Mutating a minibinder against a DUF4189 protein

The target is a DUF4189 domain-containing protein from Gammaproteobacteria.

Target sequence: MQCLPDDPQYNQSAPPRPTGEWIKTWGAIAGSNATGESGAVVGKFSESEAREAALRLCAEGAAKDCKVNLVYRNQCAAVVSSKTDSFFQGAESEEIALDLAMTNCEKLGSPCSVIYSACTDPVFRKY

Starting binder sequence: RVRRLNENEYELEVEVEYKGRRIEVIAGRERVGSGSYYYLIVIDLDDGTQSARMIRSEERFRRAFRELAEKYGLEDERDEFFRFR

Co-folded model of the target and the binder:
């Protein structure tokens, strides 16, 4: 008596189950006024983790005055700087964040450059 | 991989496999007015995690980039990057 085996059509009468879930993620940007340097992360699963990671990256340059300038979730951020000022902007898309930050920077009348932009996309986590 | 984006900016961009994950490393320099900004960005392309540093000191940038290049096996690319003027 041998058995065979395969059988596609009779195995799956149960309704489908979710195999995971989408998790919204956090990002943060921390900077130092003393050095003009900054650290940024995305893809973190909590606000505190994002804040702590951004601060650690900022402090890798030996700055002692790092602070979080922006924390954001399931959206995008941009940093635009002139020689003297930085503008941190969150928005629903990178283009909007960049446009808003650039507009604010350009009001000062000095040349402005994009320094950073990113988004905190959701991630799929299997059960 | 190192390429000049415009007269004020050049950038290394490379994808590597590290411990089974796809990692993108971006390093660059952009002149802003009379100064410069340097950046180092590491992206895990599989889970979307990103770490970025924006650096003003060339000495700190060289040190950070050297450490990053050692971690990801990018010493040749680092050397090519620093040949850009």
């Amino acid at each position: 008596m041998q058995c065979l085996p395969d059988d596609p059509q009779y195995n799956q009468s149960a309704p489908p189950r979710p195999t995971g879930e989408w998790i919204k993620t956090w990002g943060a940007i921390a900077g130092s006024n003393a050095t003009g340097e900054s650290g940024a992360v995305v893809g973190k699963f909590s606000e505190s983790e994002a804040r702590e990671a951004a601060l650690r990256l900022c402090a890798e340059g030996a700055a002692k005055d790092c602070k979080v300038n922006l924390v954001y979730r399931n959206q995008c951020a941009a940093v635009v700087s002139s020689k003297t000022d930085s503008f941190f902007q969150g928005a629903e898309s990178e283009e909007i964040a960049l446009d808003l930050a650039m507009t604010n920077c350009e009001k000062l009348g000095s040349p402005c450059s994009v320094i950073y932009s990113a988004c905190t996309d959701p991630v799929f986590r299997k059960y | 991989r190192v390429r000049r984006l415009n007269e004020n900016e050049y950038e290394l961009e490379v994808e590597v496999e590290y411990k089974g994950r796809r990692i993108e490393v971006i390093a660059g320099r952009e002149r802003v007015g009379s100064g410069s900004y340097y950046y180092l960005i590491v992206i895990d392309l599989d889970d979307g995690t990103q770490s970025a540093r924006m650096i003003r000191s060339e000495e700190r940038f060289r040190r950070a980039f050297r450490e990053l290049a050692e971690k990801y096996g990018l010493e040749d690319e680092r050397d090519e990057f620093f040949r850009f003027r």

All structures and changes in binding here come from computation, not measurement.

Q: Should I expect R1G to boost binding over the starting design?

A: No, expect a decline. The binder's Arg1 sits in a loop and has no lasting contact with the target, yet with glycine there the complex cannot be placed reliably. The contacts do not explain why. The starting design remains the running best.

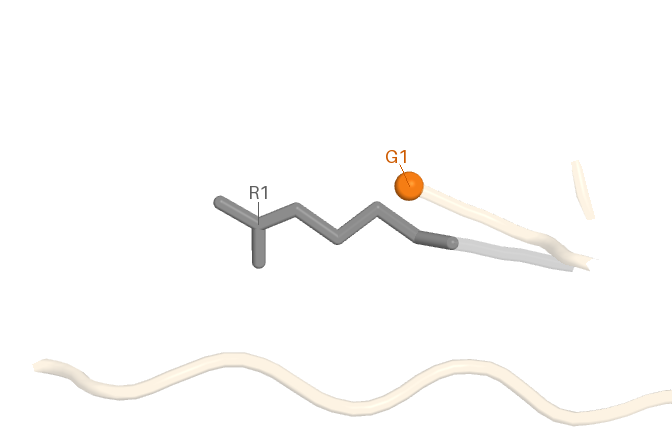
R1G, with no target residue near enough to draw; close-ups show the old side chain in gray, the new one in orange and target residues in blue. Here and below, any dashes link polar atoms that lie close in one sampled model; only those that persist from model to model count as bonds in the text.

Q: What is the predicted binding consequence of S57D?

A: Decline. The binder's loop residue Ser57 hydrogen-bonds through its backbone to the target's Glu37. Asp57 holds no steady contact, and the binder's Arg56 also lets go of Glu37, while its Arg60 leaves the target's Gly61. A negative charge so near a glutamate probably pushes the loop away. Serine stays.

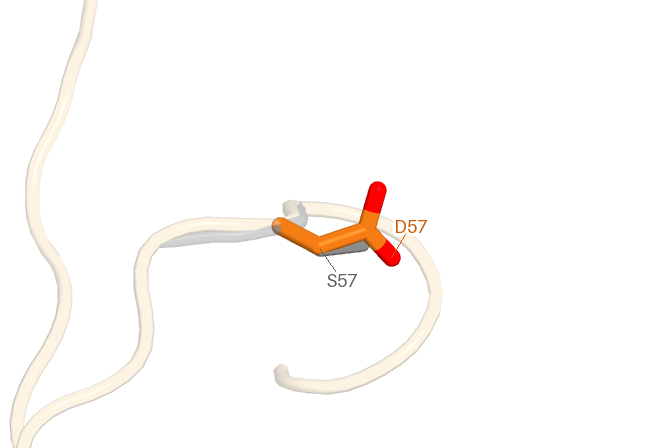
S57D, with the old binder overlaid on the new pose and no target residue near enough to draw.

Q: True or false: the R56L variant is predicted to bind less tightly than the running best.

A: True, and by a wide margin. In the same binder loop, Arg56 rests against the target's Gly36 and Glu37 and makes a backbone hydrogen bond to Glu37. Leucine yields no dependable binding arrangement. A long, positive side chain likely suits this acidic spot better than a branched, greasy one, so arginine is kept.

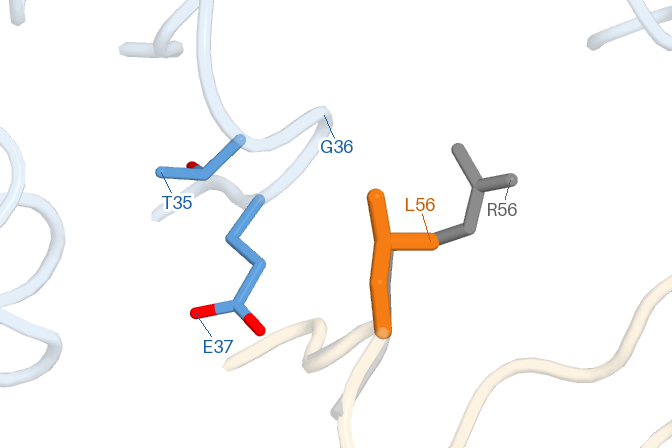
R56L overlaid on the earlier pose, with target residues Thr35, Gly36 and Glu37.

Q: Does R60H strengthen or weaken the modelled complex?

A: It weakens it greatly. Arg60, on the binder's first helix, lies against the target's Glu37 and Gly61 and forms a salt bridge with Glu37. With histidine, the model finds no convincing fit. Being shorter and mostly uncharged, histidine presumably cannot replace that bridge, and it is discarded.

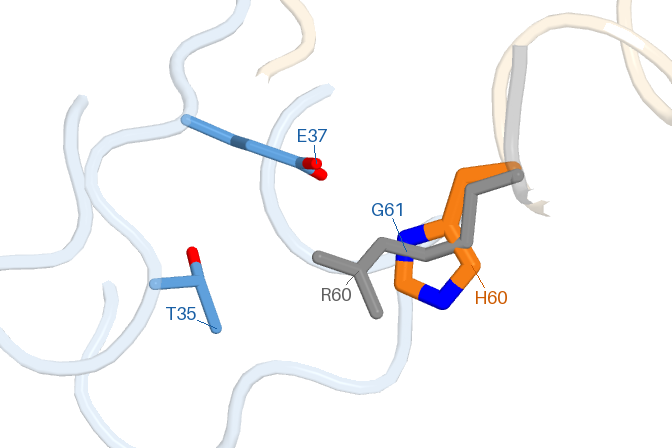
R60H overlaid on the earlier pose, with target residues Thr35, Glu37 and Gly61.

Q: Is the R60F variant predicted to outperform the running best at binding?

A: No, it falls far short. Phenylalanine offers bulk at this helix position but no charge to pair with the target's Glu37, and the binder's placement becomes uncertain. Size alone does not seem to substitute for Arg60, which stays.

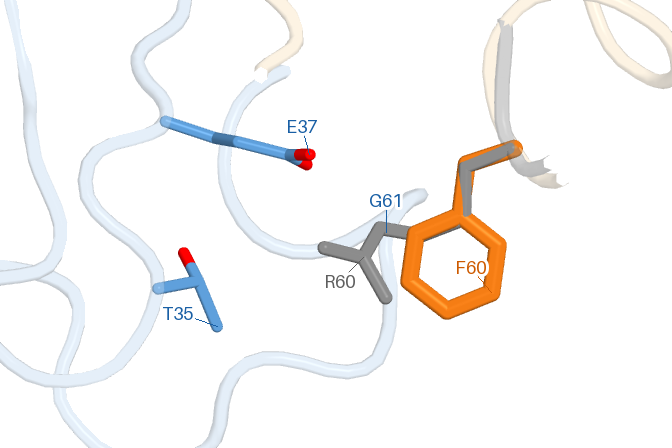
R60F overlaid on the earlier pose, with target residues Thr35, Glu37 and Gly61.

Q: Should I expect I55N to boost binding?

A: No, a decline is likely. Ile55, on the binder's fifth strand, leans on the target's Glu37. Asn55 hydrogen-bonds to that glutamate instead, the binder's Arg53 gains a salt bridge to it, and the binder's Arg60 picks up the target's Thr35 and the Gly61 backbone. However, the binder's Arg56 and Ser57 lose their hold on Glu37. The new polar bonds apparently do not repay that loss, so isoleucine is retained.

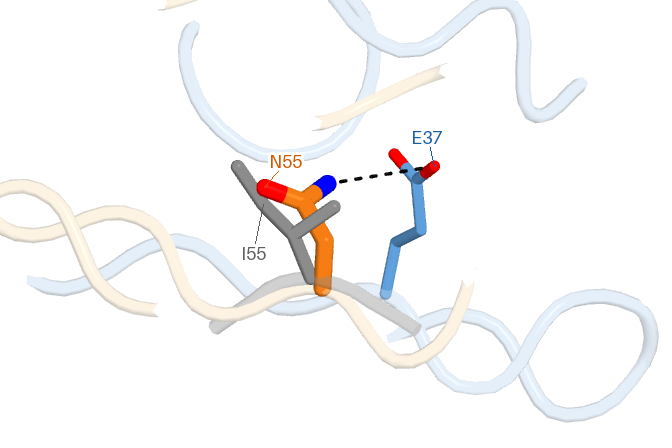
I55N beside the target's Glu37.

Q: What verdict describes the predicted effect of Q50T on binding?

A: Decline. The drop is a large one. Gln50, on the binder's fifth strand, pairs backbone to backbone with the target's Val42, presses against it and hydrogen-bonds to the target's Tyr116. Threonine leaves the complex without a trustworthy model, perhaps because it is too short to cover Val42 and reach Tyr116. Glutamine stays.

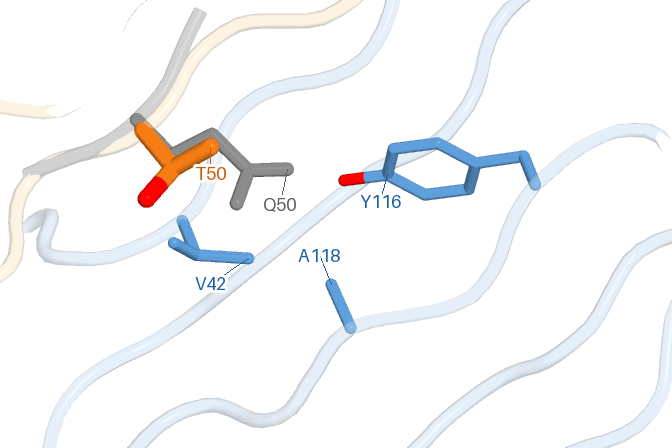
Q50T overlaid on the earlier pose, with target residues Val42, Tyr116 and Ala118.

Q: True or false: in the prediction, R60V binds less tightly than the running best.

A: True, much less tightly, and no reliable docked structure emerges. Valine has neither the reach nor the charge that the binder's Arg60 brings to the target's Glu37, and it is also a poor helix former. The candidate is set aside.

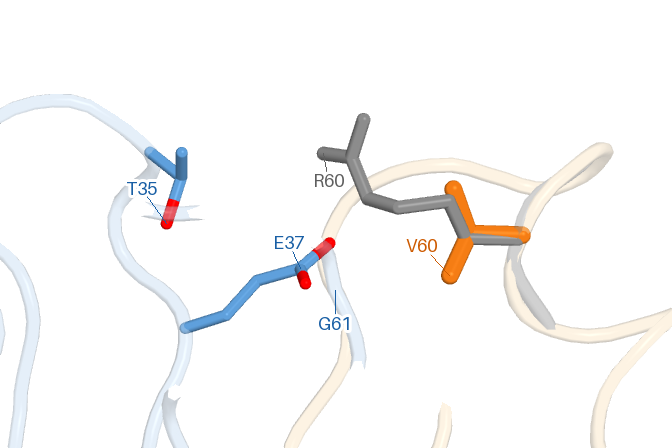
R60V overlaid on the earlier pose, with target residues Thr35, Glu37 and Gly61.

Q: Is Y37H expected to strengthen or weaken the complex?

A: Weaken it. Tyr37, on the binder's fourth strand, sits against the target's Ile115. Histidine still touches Ile115, but the binder shifts on the target. A smaller, more polar ring is probably a poorer partner for that hydrophobic side chain, and tyrosine remains.

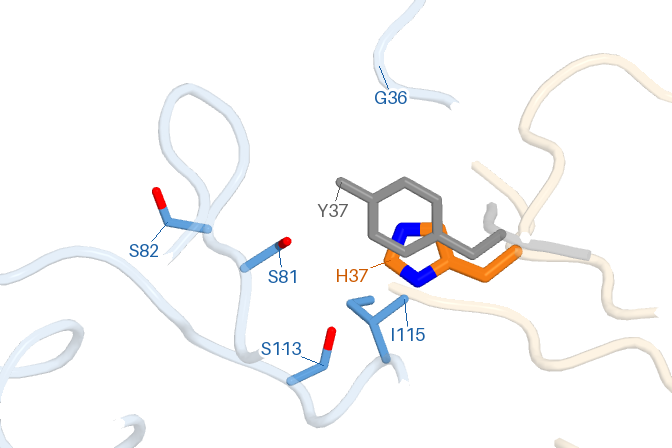
Y37H with nearby target residues, including Ser81, Ser113 and Ile115.

Q: Does the A52L variant outperform the running best in predicted binding?

A: No, it underperforms badly. Ala52, in the middle of the binder's fifth strand, pairs its backbone with the target's Ala40 and tucks against the target's Tyr116. With leucine, the model cannot settle on a binding position. There may be little room where the strands meet, so alanine is kept.

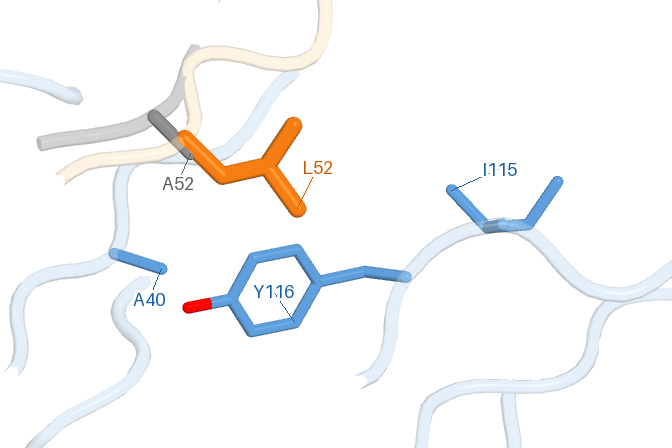
A52L overlaid on the earlier pose, with target residues Ala40, Ile115 and Tyr116.

Q: Should I expect V32Y to boost binding?

A: No, expect a steep decline. Val32, on the binder's third strand, nestles against the target's Ser113. Tyrosine gives no credible arrangement of the pair, plausibly because its ring crowds a site that fits a compact side chain. Valine stays.

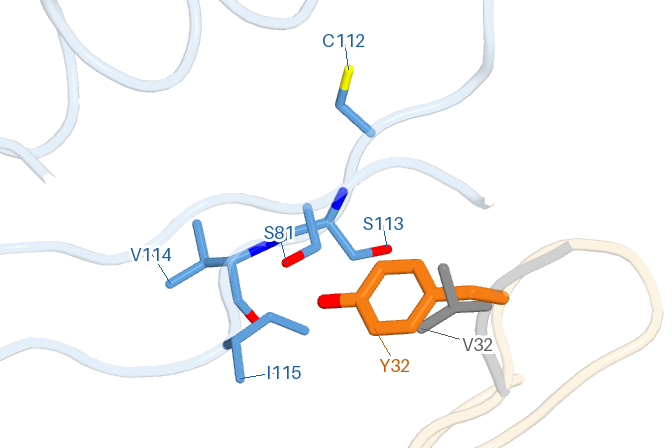
V32Y overlaid on the earlier pose, with target residues including Ser113, Val114 and Ile115.

Q: What does E30R do to predicted binding?

A: Improvement. The gain is large. Glu30, on the binder's third strand, only grazes the target's Ser113 and Val114. Arg30 makes no persistent contact in this model, but the binder's Tyr37 gains a hydrogen bond to the backbone of the target's Ile115. Reversing the charge may suit a target rich in acidic residues, though the contacts do not fully explain the gain. This candidate becomes the running best.

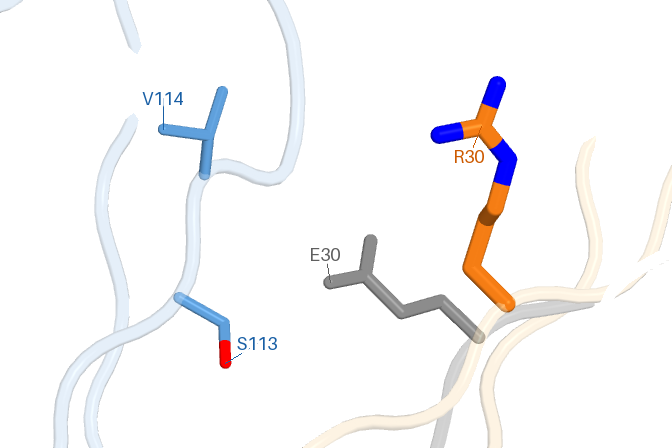
E30R with target residues Ser113 and Val114.

Q: True or false: adding D47A makes predicted binding less tight than that of the running best.

A: False; binding is roughly equal. The binder's loop residue Asp47 just brushes the target's Val123, and alanine does the same. The charge at this fringe position seems to matter little, and the mutation is not carried forward.

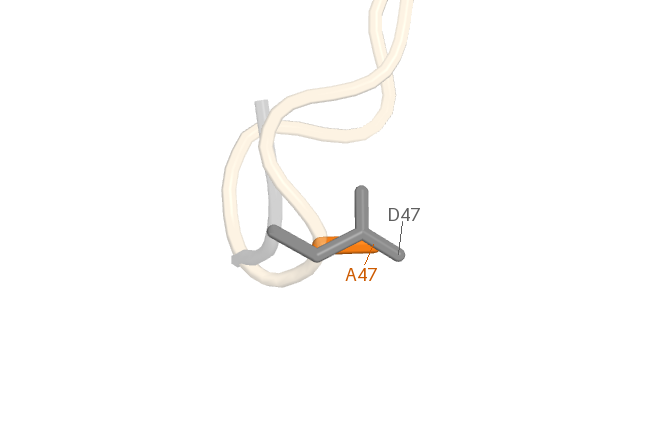
D47A, with no target residue near enough to draw.

Q: Does Q50M strengthen or weaken the computed complex?

A: It weakens it. On the binder's fifth strand, methionine preserves the backbone pairing and packing with the target's Val42, but merely rests against the target's Tyr116 where glutamine made a hydrogen bond. Together with the threonine result, this suggests that the position needs both length and a polar tip. Gln50 stays.

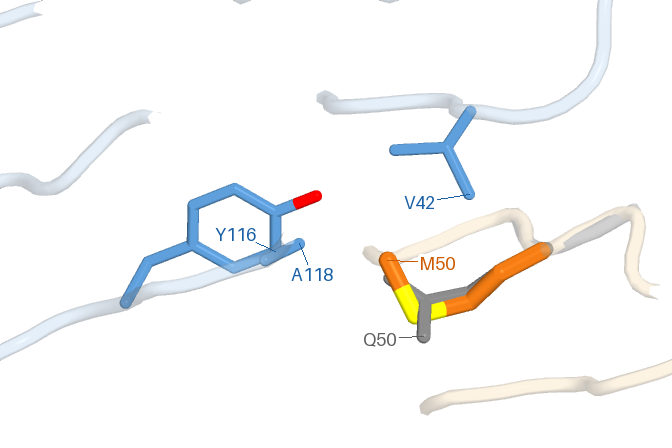
Q50M with target residues Val42, Tyr116 and Ala118.

Q: Is the G35R variant expected to outperform the running best at binding?

A: Yes, it outperforms. Gly35, on the binder's fourth strand, has no sustained target contact, whereas Arg35 lies along the target's Lys83. The binder's Tyr37 loses its hydrogen bond to the target's Ile115 backbone. The benefit could come from the added packing or from replacing a flexible glycine in a strand. The running best is now E30R+G35R.

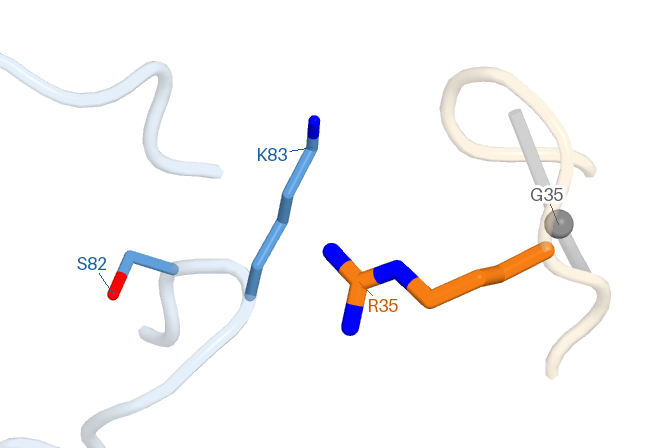
G35R with target residues Ser82 and Lys83.

Q: Should I expect A52F to boost binding?

A: No, a sharp decline is likely. The binder's Phe52 keeps its strand pairing with the target's Ala40 and packs against Ala40 and Tyr116, while the binder's Arg53 and Arg56 gain hydrogen bonds to the target's backbone. But the binder's Gln50 loses its bond to Tyr116, and its Met54 stops packing against the target's Ser38 and Tyr116. The ring seems to displace its neighbours, fitting the crowding suspected with leucine. Alanine remains.

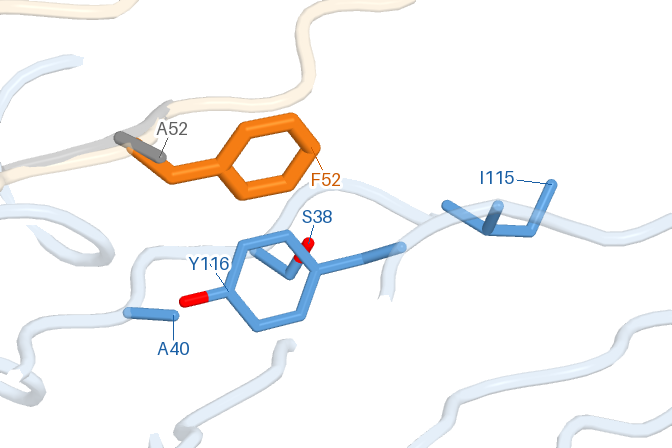
A52F with target residues Ser38, Ala40, Ile115 and Tyr116.

Q: Using one word, what change in binding is predicted for R35N?

A: None. Asparagine on the binder's fourth strand gives up arginine's contact with the target's Lys83, yet fares about as well. That suggests the earlier gain owed more to replacing glycine than to touching Lys83. Arg35 is retained.

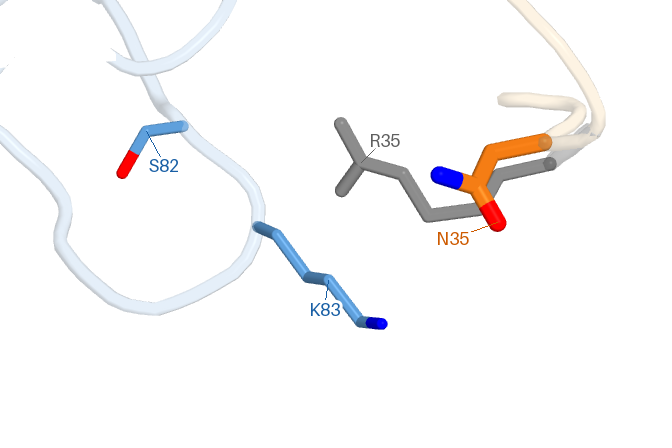
R35N with target residues Ser82 and Lys83.

Q: True or false: the R60L variant is modelled as binding less tightly than the running best.

A: True. Leucine on the binder's helix forfeits the salt bridge and only skims the target's Glu37 and Ala62. The binder's Ile55 and Arg56 lose their Glu37 contacts too, so Arg60 appears to anchor this whole corner. It stays.

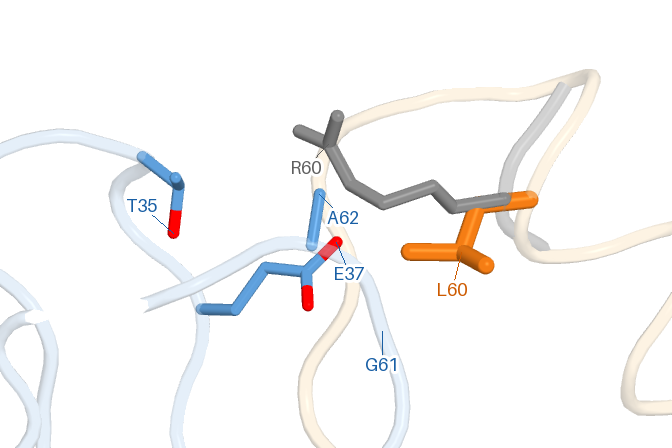
R60L with target residues Thr35, Glu37, Gly61 and Ala62.

Q: Does Y37F strengthen or weaken the predicted complex?

A: It does neither. Phenylalanine on the binder's fourth strand meets the target's Ile115 just as tyrosine does. Alongside the histidine result, this implies that the hydrophobic ring matters more than the hydroxyl. The mutation is not adopted.

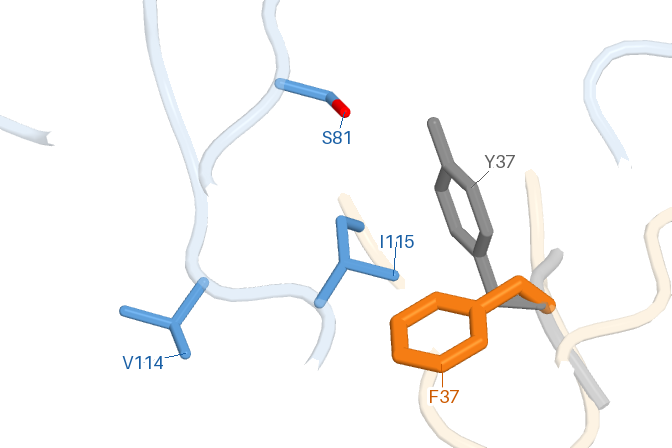
Y37F with target residues Ser81, Val114 and Ile115.

The best design overall is E30R+G35R, predicted to bind far better than the start. Its interface is modelled with confidence, and in this final model the binder's Arg30 hydrogen-bonds to the backbone of the target's Val114.

Final binder sequence: RVRRLNENEYELEVEVEYKGRRIEVIAGRRRVGSRSYYYLIVIDLDDGTQSARMIRSEERFRRAFRELAEKYGLEDERDEFFRFR

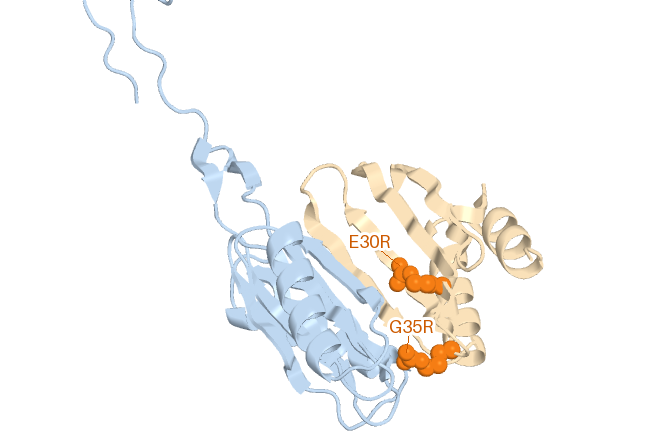
The whole final complex, with the target in pale blue, the binder in pale orange and the side chains that differ from the start as orange spheres.

The predictions favor a binder strand whose Gln50, Ala52 and Met54 pair backbone to backbone with the target's Val42, Ala40 and Ser38. Binder position 50 does best with a long polar side chain that reaches the target's Tyr116, and position 52 with a small one. Around the target's Glu37, they favor the binder's Ile55, Arg56, Ser57 and salt-bridging Arg60, with Arg53 bridging to the target's Glu60 nearby.

Along the target's Ser113 to Ile115, the models prefer arginine over glutamate at binder position 30, compact valine at 32 and a hydrophobic aromatic ring at 37, with arginine or asparagine over glycine at 35. They disfavor bulk at binder positions 32 and 52, an acid at 57, losing the arginine at 1, 56 or 60, and new contacts that come at the expense of the existing hold on the target's Glu37 and Tyr116.